An arginine on a helix of Pcc1, a transcription factor from Thermofilum pendens, was the most distinctive residue of the binding site: it hydrogen-bonded to the backbone of the starting nanobody while binder side chains lay against it. Beside it ran a hydrophobic strip bordered by glutamates.

The target sequence was: MHASCACVSKSGAPLKAVVRVLGTEEEVSIIYRSLKPETEEVPRYRSKVSLSVEGGSLTLTIVSSKVSSLRASLNTYSRILLALLEIQGVVGEGARLRDSPPE

The starting nanobody was: QVQLVESGGGLVQAGGSLRLSCVVSGSISDYIFMGWYRQAPGKQRELVAAITPSGSTNYVDSVKGRFTISKDNAKKTVYLQMNSLKPEDTADYFCNLRLLSYTLPSVWGQGTQVTVSS

Computed backbone of the complex, before any changes:
């Protein structure tokens, strides 16, 4: 399973971070089912968080107006995602968050 | 600070059932999940089951269909219903609270022993 993260910001647009997790359709579907409800709670850190899945690709998108809000949200959801990956026994090969410091 | 207290362990024959309880004392901060881990002698501690604040559950394959994790928010308690117990389920069982804040360590209970005889 492989994960990557990229931050995208364009003139006049809010800040955006995208985290992708690649795996089998079954692996990412289990992570999606567990994570989706957690992303639907009242927004924290003034960020919008969305989650989608296509085949073997899980995409977490975070949109914020401030870098501090983006960082807080990214740290929060990265910790949740890493914990879910540990639960599924998939932490390791290919699972890396590009814009999060490794632990 | 938050403390976890497990109960419900004991000696049971294969095929039997036990229900473990984990009571949380103190105020619960935002958390990632609560879960049950187990450790058999000479083995690493392994996840058994986890439950998220929204109620989503996950299980290790060896216990799927036999174990059920649940919670009661009003009682601040997490349960593990263990059915169709096997000798290989023998272990110390630990409750864990994985907090959302990365500056706070996970909270662990002291453990409760489950022994399954054949």
């Amino acid at each position: 399973m492989h994960a990557s993260c990229a931050c995208v910001s364009k003139s006049g647009a809010p800040l955006k971070a995208v985290v992708r997790v690649l795996g089998t359709e079954e692996e990412v579907s289990i992570i999606y089912r567990s994570l989706k409800p957690e992303t639907e709670e009242v927004p924290r850190y003034r960020s919008k968080v969305s989650l989608s899945v296509e085949g073997g690709s899980l995409t977490l998108t975070i949109v914020s107006s401030k870098v501090s809000s983006l960082r807080a949200s990214l740290n929060t959801y990265s910790r949740i995602l890493l914990a879910l990956l540990e639960i599924q026994g998939v932490v390791g090969e290919g699972a890396r968050l590009r814009d999060s410091p490794p632990e | 600070q938050v403390q976890l207290v497990e109960s419900g362990g004991g000696l049971v024959q294969a095929g039997g059932s036990l229900r473990l309880s984990c009571v949380v004392s103190g105020s619960i901060s935002d958390y990632i999940f609560m879960g049950w881990y187990r450790q058999a002698p000479g083995k690493q501690r392994e996840l058994v089951a986890a439950i998220t604040p929204s109620g989503s559950t996950n299980y290790v394959d060896s216990v799927k269909g036999r174990f059920t994790i649940s919670k009661d928010n009003a009682k601040k308690t997490v349960y593990l219903q263990m059915n169709s117990l096997k000798p290989e389920d023998t272990a110390d069982y630990f409750c864990n609270l994985r907090l959302l804040s990365y500056t706070l360590p996970s909270v662990w209970g002291q453990g409760t022993q489950v022994t399954v005889s054949s």

All structures were predicted, and every outcome came from comparing modelled interfaces rather than from measurement. Residues were numbered sequentially along each chain, without an antibody numbering scheme. Each candidate was made from, and compared with, the best design so far, called the parent.

## Candidate 1: Asp30Tyr + Ile32Leu + Asn58Glu

In the binder's CDR1, Asp30 had formed a salt bridge with target Arg44, and Ile32 had rested against Arg79 and Ile80. In CDR2, Asn58 had hydrogen-bonded to target Ser34 and Gln88 and touched Ile87. Replacing all three was predicted to impair binding. The candidate had no reliable placement on the target, so new contacts could not be read. Loss of the salt bridge or a new charge beside Ile87 may have contributed.

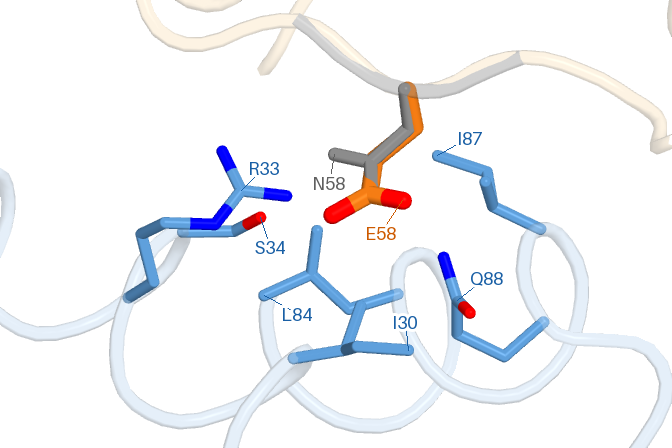
Asn58Glu is overlaid on the parent's pose near target Ser34, Ile87 and Gln88, with the old side chain gray, the new one orange and target residues blue. The close-ups each come from a single predicted structure, whose polar contacts are dashed; the description keeps to bonds found in a majority of the models.

## Candidate 2: Asn58Leu

Binder Asn58 alone was changed, giving up the amide that bonded to target Ser34 and Gln88. Computed binding stayed about level, and the starting design remained the parent. Leucine lay against target Leu84 and Ile87, suggesting that hydrophobic contact roughly repaid the lost hydrogen bonds.

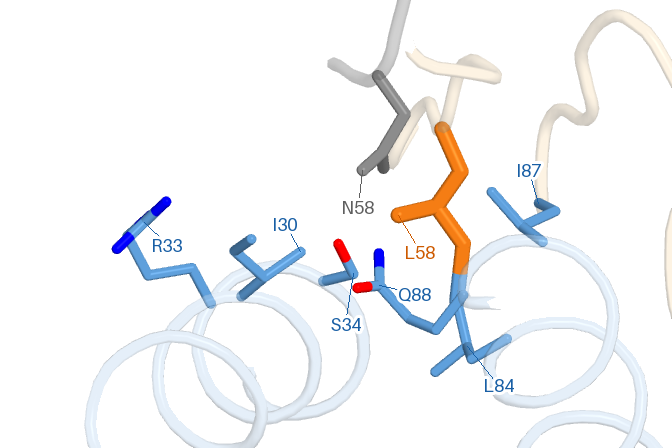
Asn58Leu is shown with target Ser34, Leu84, Ile87 and Gln88.

## Candidate 3: Phe33Met + Asn58Tyr

Binder Phe33, which had touched target Ala83 from CDR1, became methionine, while Asn58, the partner of target Ser34, Ile87 and Gln88, became tyrosine. Computed binding went up, and both edits were carried forward.

Met33 reached target Ile87 as well as Ala83, and Tyr58 lay against Ser34, Leu84 and Ile87. The nanobody shifted, losing the salt bridge from its Asp30 to Arg44 and the contact of its Ser56 with Ser34. A flexible chain and a broad ring probably covered the hydrophobic strip well enough to outweigh these losses, although neither edit could be credited alone.

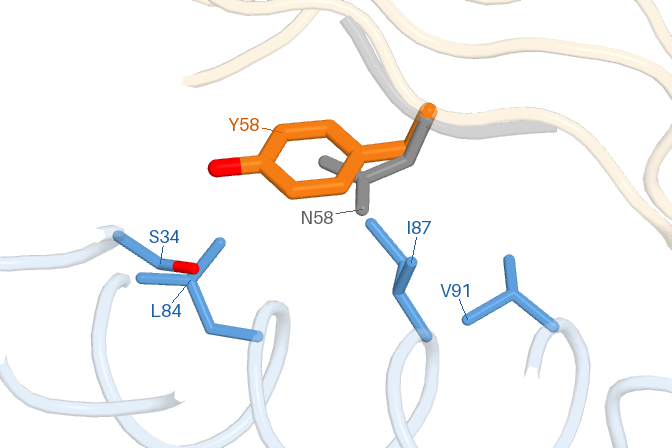
Asn58Tyr is shown near target Ser34, Leu84, Ile87 and Val91, with the old binder overlaid on the new pose.

## Candidate 4: Leu100Phe

In CDR3, binder Leu100 had touched target Thr76 and made a backbone hydrogen bond to Arg79. Phenylalanine here was predicted to improve binding, and this candidate became the parent. Phe100 kept those interactions and also pressed against target Arg79 and Ile80. The larger, flat ring probably covered more of the helix, where the long arginine side chain offered a surface for packing.

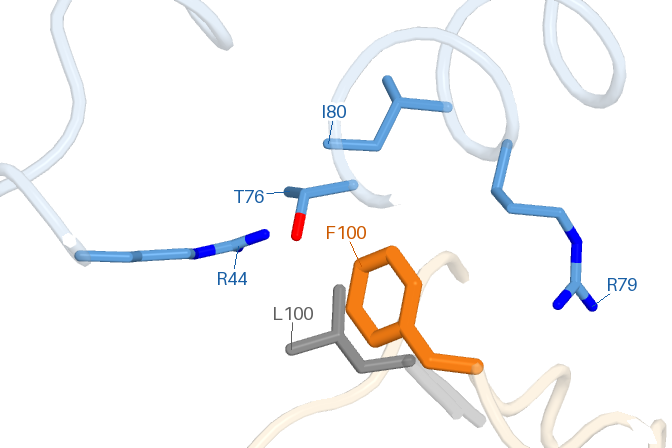
Leu100Phe is shown near target Thr76, Arg79 and Ile80, with the old binder overlaid on the new pose.

## Candidate 5: Asp30Ser + Ser56Gln + Tyr102Gln

By now binder Asp30 only grazed target Arg44, and Ser56 in CDR2 scarcely reached Pro37 and Glu38, while Tyr102 in CDR3 leaned on Arg79. With all three replaced, computed binding went up sharply, and the edits were kept.

Gln56 lay against target Ser34 and hydrogen-bonded to its backbone and to Glu38. Ser30 had no stable contact, and Gln102 merely brushed target Asn75. Elsewhere, binder Ala50, Pro53 and Phe100 gained contacts with target Ile87, Glu41 and Val42, respectively. The longer polar reach of Gln56 was the most plausible cause, but it was not tested alone.

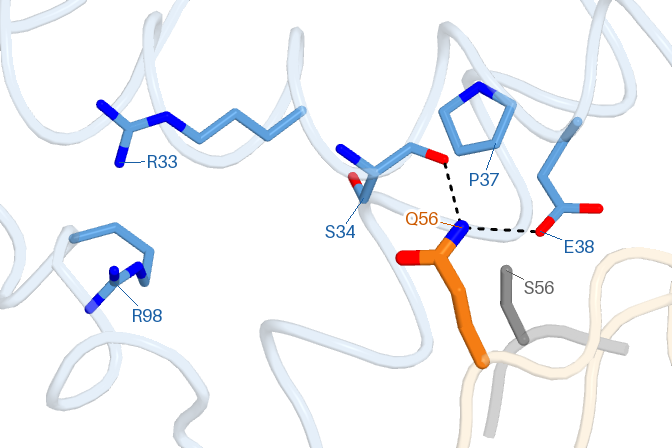
Ser56Gln is shown with target Arg33, Ser34, Pro37 and Glu38.

## Candidate 6: Gln56Arg + Tyr58Leu + Phe100Leu

In the parent, Gln56 bridged target Ser34 and Glu38. Tyr58 covered target Leu84, Ile87, Gln88 and Val91 and hydrogen-bonded to Gln88, and Phe100 sat among Val42, Thr76, Arg79 and Ile80. The edits were predicted to impair binding severely, and the parent was retained. No dependable pose emerged. Leucine had been accommodated at both 58 and 100 in earlier designs, but removing both rings while altering the polar bridge probably cost too much contact.

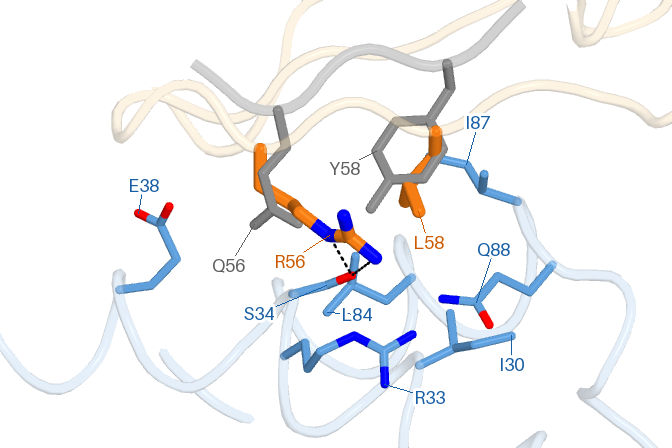
Tyr58Leu and Gln56Arg are shown with target Ser34, Glu38, Leu84, Ile87 and Gln88.

## Candidate 7: Ile32Phe + Tyr59His + Arg98Lys

Binder Ile32 had rested on target Arg79, and Tyr59 in CDR2 had skimmed Val91. Binder Arg98, in CDR3, had touched target Ala83 and formed a salt bridge with Glu86. Computed binding went down steeply, and the edits were dropped. The binding position became uncertain. Lysine preserved the charge but lacked arginine's reach and hydrogen-bonding geometry, and a ring at 32 may have crowded Arg79; the effects could not be separated.

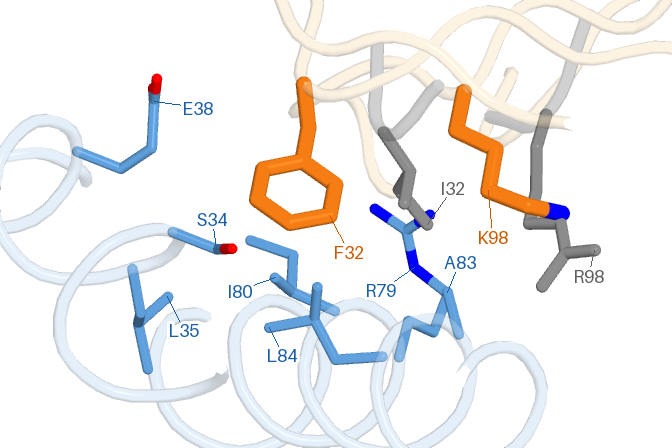
Ile32Phe and Arg98Lys are shown with target Glu38, Arg79, Ile80 and Ala83.

## Candidate 8: Ser54Pro + Phe100Trp

Binder Ser54, in CDR2, had touched target Pro37 and Glu41 and held Glu38 through both backbone and side chain. Phe100 had filled the space by target Val42, Thr76, Arg79 and Ile80. The pair was predicted to impair binding greatly and was discarded. The model offered no trustworthy complex. Proline, with neither a hydroxyl nor a backbone NH, probably released Glu38, and tryptophan may also have been too bulky.

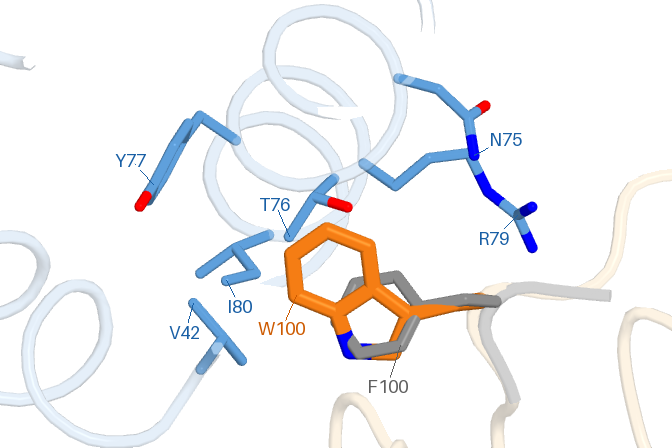
Phe100Trp is overlaid on the parent's pose near target Val42, Thr76, Arg79 and Ile80.

## Candidate 9: Met33Trp

Binder Met33 had lain against target Ala83 and Ile87. Tryptophan alone sent computed binding far down, so methionine stayed. The nanobody could no longer be placed with confidence. Since phenylalanine had fitted here in the starting design, the likely problem was the size of the fused rings rather than aromatic character.

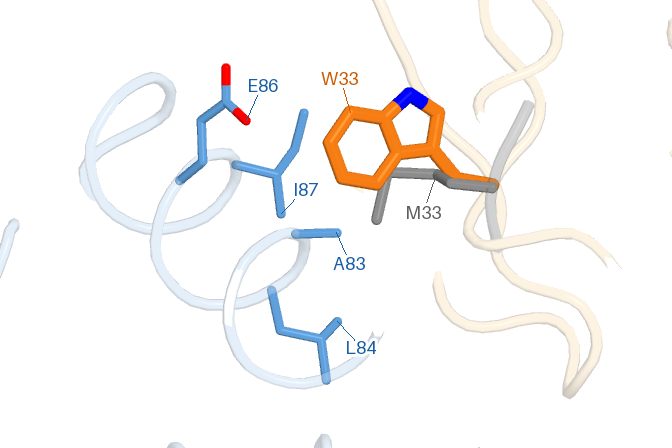
Met33Trp is overlaid on the parent's pose near target Ala83, Leu84, Glu86 and Ile87.

## Candidate 10: Tyr58Trp + Phe100Tyr

Two binder rings were enlarged: Tyr58, which had spanned target Leu84 to Val91 and bonded to Gln88, and Phe100, which had linked Val42 with Thr76, Arg79 and Ile80. Computed binding went down markedly, and the parent stood.

Trp58 touched target Leu84, Ile87 and Leu97 but lost Gln88 and Val91. Tyr100 kept the helix contacts but lost Val42, while binder Ser101 gained a backbone hydrogen bond to target Arg79. At one or both positions, the exact shape and polarity of the ring apparently mattered.

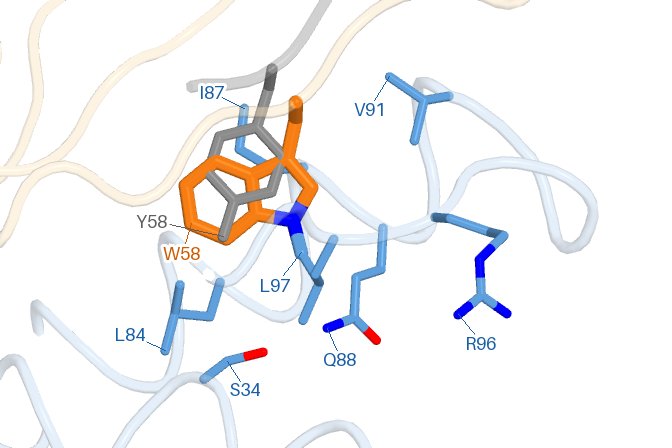
Tyr58Trp is shown with target Leu84, Ile87, Gln88, Val91 and Leu97.

## Candidate 11: Ser101Asp

Binder Ser101, in CDR3, had made only glancing contact with target Arg79. Aspartate was predicted to impair binding strongly and was not adopted. Asp101 made a backbone hydrogen bond to Arg79, but no salt bridge appeared despite the opposite charges. The contacts did not explain the loss.

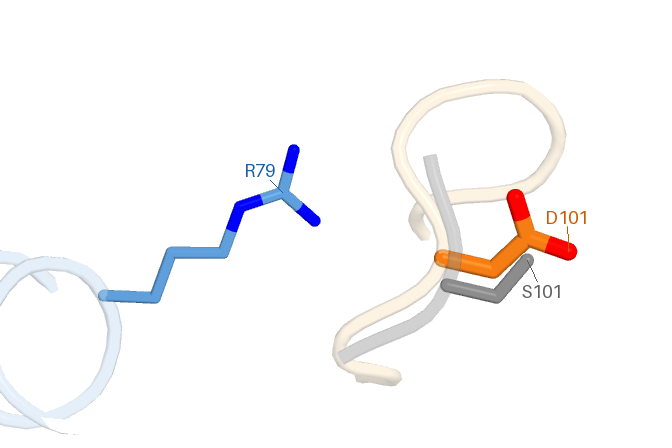
Ser101Asp is shown with target Arg79.

## Candidate 12: Tyr58Met + Phe100Ile + Ser101Val

Nonaromatic, hydrophobic side chains replaced binder Tyr58, from the patch around target Ile87, Phe100, from that around Ile80, and Ser101, at the fringe of Arg79. Computed binding went down by a wide margin, leaving the parent unchanged. No pose was firm enough to interpret. Lost ring packing was a likely cause, and adjacent β-branched residues may also have strained CDR3.

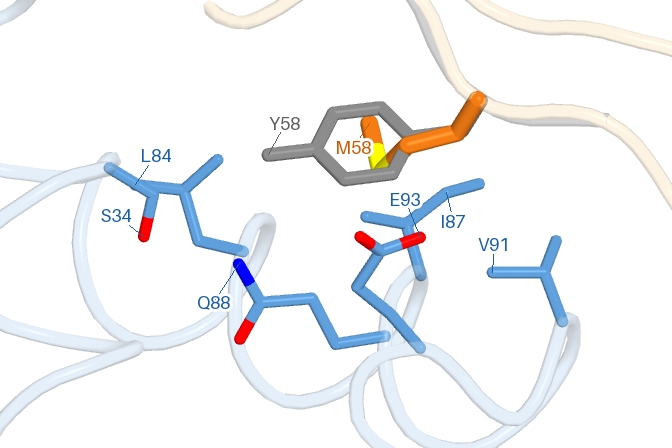
Tyr58Met is overlaid on the parent's pose near target Leu84, Ile87, Gln88 and Val91.

## Candidate 13: Arg98Phe

Binder Arg98 had lain across target Ala83 and paired with Glu86. This single edit was predicted to impair binding severely, and arginine was retained. The complex had no well-defined arrangement. Phenylalanine might have covered Ala83, but it offered Glu86 no charge, which pointed to the salt bridge as an important anchor.

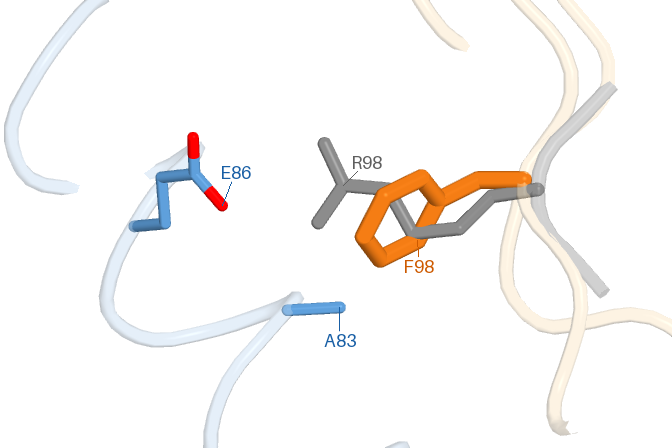
Arg98Phe is overlaid on the parent's pose near target Ala83 and Glu86.

## Candidate 14: Leu99Ala + Gln102Leu

In CDR3, binder Leu99 had engaged target Arg79 only through a backbone hydrogen bond, and Gln102 had just reached Asn75. Computed binding went down substantially, and neither edit was kept.

Ala99 preserved the backbone bond, and Leu102 grazed Arg79. Binder Gln56 gained contact with target Pro37, but Ala50 and Pro53 parted from target Ile87 and Glu41. These distant changes hinted that the nanobody sat differently, perhaps because Leu99 had supported the loop's shape, although the edit at 102 could also have been responsible.

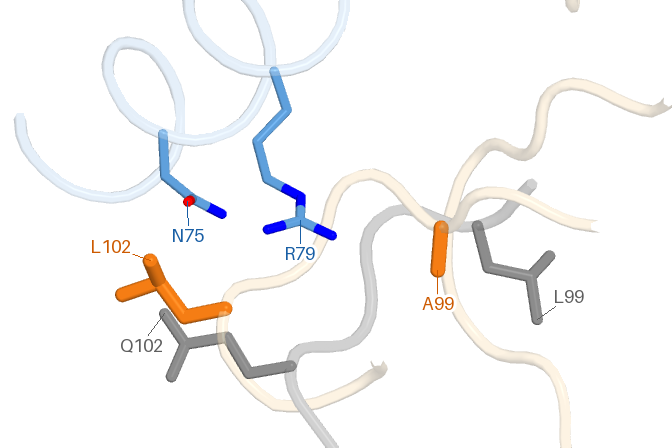
Leu99Ala and Gln102Leu are shown with target Asn75 and Arg79.

## Candidate 15: Ile32Leu + Ser54Ile + Phe100Leu

Binder Ile32 and Phe100 had both pressed on target Arg79, and Ser54 had hydrogen-bonded to Glu38. Together the edits were predicted to impair binding greatly, so they were set aside. The nanobody's position was unresolved. Isoleucine removed a hydroxyl suited to Glu38, and leucine at 100 reversed the gain of candidate 4; both plausibly contributed, while the role of Ile32Leu remained unknown.

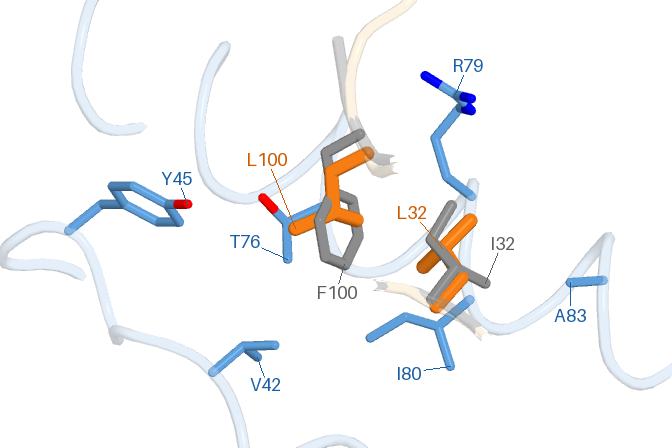
Phe100Leu and Ile32Leu are overlaid on the parent's pose near target Val42, Thr76, Arg79 and Ile80.

## Candidate 16: Tyr58Val

Binder Tyr58, with its hydrogen bond to target Gln88 and its contacts with Leu84, Ile87 and Val91, became valine. Computed binding went down sharply, and tyrosine stayed. No convincing pose remained. Valine was probably too short to span the patch and had no hydroxyl for Gln88, so hydrophobicity alone seemed insufficient to replace tyrosine.

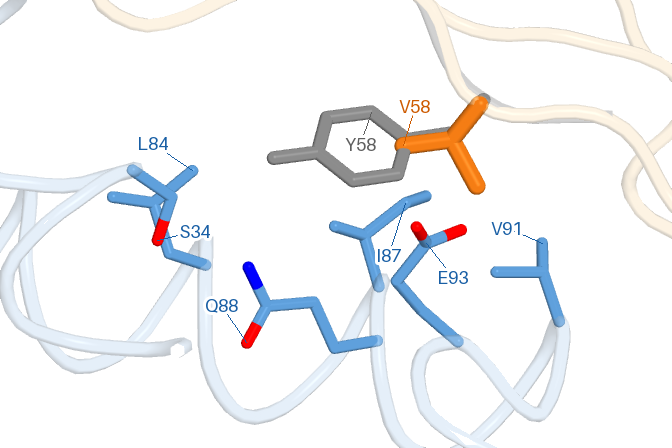
Tyr58Val is overlaid on the parent's pose near target Leu84, Ile87, Gln88 and Val91.

## Candidate 17: Tyr58Ser + Leu99Phe

Serine replaced binder Tyr58 over target Leu84, Ile87, Gln88 and Val91, and phenylalanine replaced Leu99, a backbone partner of target Arg79. The combination was predicted to impair binding heavily and was not retained. Its contacts could not be assigned reliably. Serine kept a hydroxyl but lacked the ring that had carried it to Gln88, and the bulkier residue at 99 may have disturbed CDR3.

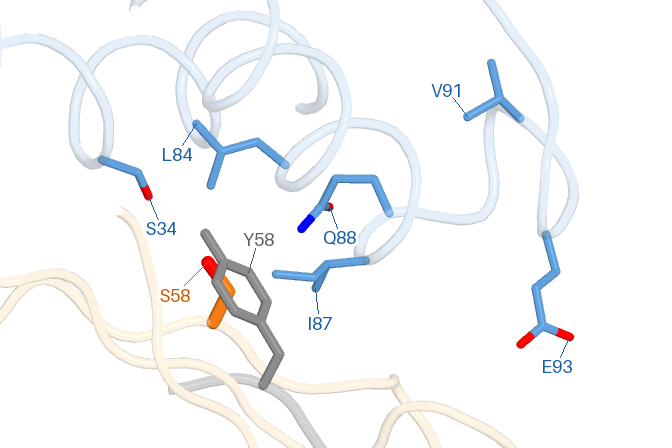
Tyr58Ser is shown with target Leu84, Ile87, Gln88 and Val91.

## The resulting design

Candidate 5 was the best design overall, with computed binding far above that of the start. It carried Asp30Ser + Phe33Met + Ser56Gln + Asn58Tyr + Leu100Phe + Tyr102Gln, and its interface was predicted with confidence.

Its sequence was: QVQLVESGGGLVQAGGSLRLSCVVSGSISSYIMMGWYRQAPGKQRELVAAITPSGQTYYVDSVKGRFTISKDNAKKTVYLQMNSLKPEDTADYFCNLRLFSQTLPSVWGQGTQVTVSS

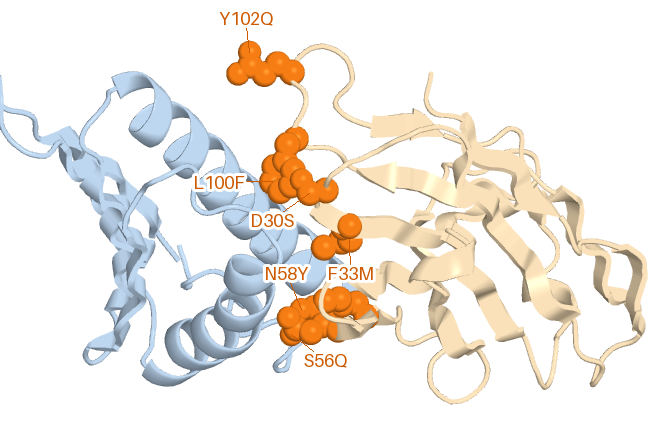
The final complex is shown with the target pale blue, the binder pale orange and the side chains that differ from the start as orange spheres.

The predictions favored a binder that covered the hydrophobic strip with closely fitting rings: tyrosine at 58, spanning target Leu84, Ile87 and Val91 and bonding to Gln88, and phenylalanine at 100, among Val42, Thr76, Arg79 and Ile80. Single edits supported both choices. Between them, a flexible methionine at 33 met target Ala83 and Ile87, with binder Ala50 and framework Leu47 adding further cover on Ile87.

Around the strip, the predictions favored specific polar partners. Target Glu38 was held by hydrogen-bond donors at binder Thr52, Ser54 and Gln56, and target Glu86 by an arginine at binder position 98. Target Arg79 bonded to the CDR3 backbone at 99 and 100, with binder Ile32 alongside. Single edits argued against tryptophan at 33, valine at 58, phenylalanine at 98 and aspartate at 101. Combined edits suggested, less firmly, avoiding the loss of donors at 54, larger rings at 58 and 100, and replacement of the leucine at 99.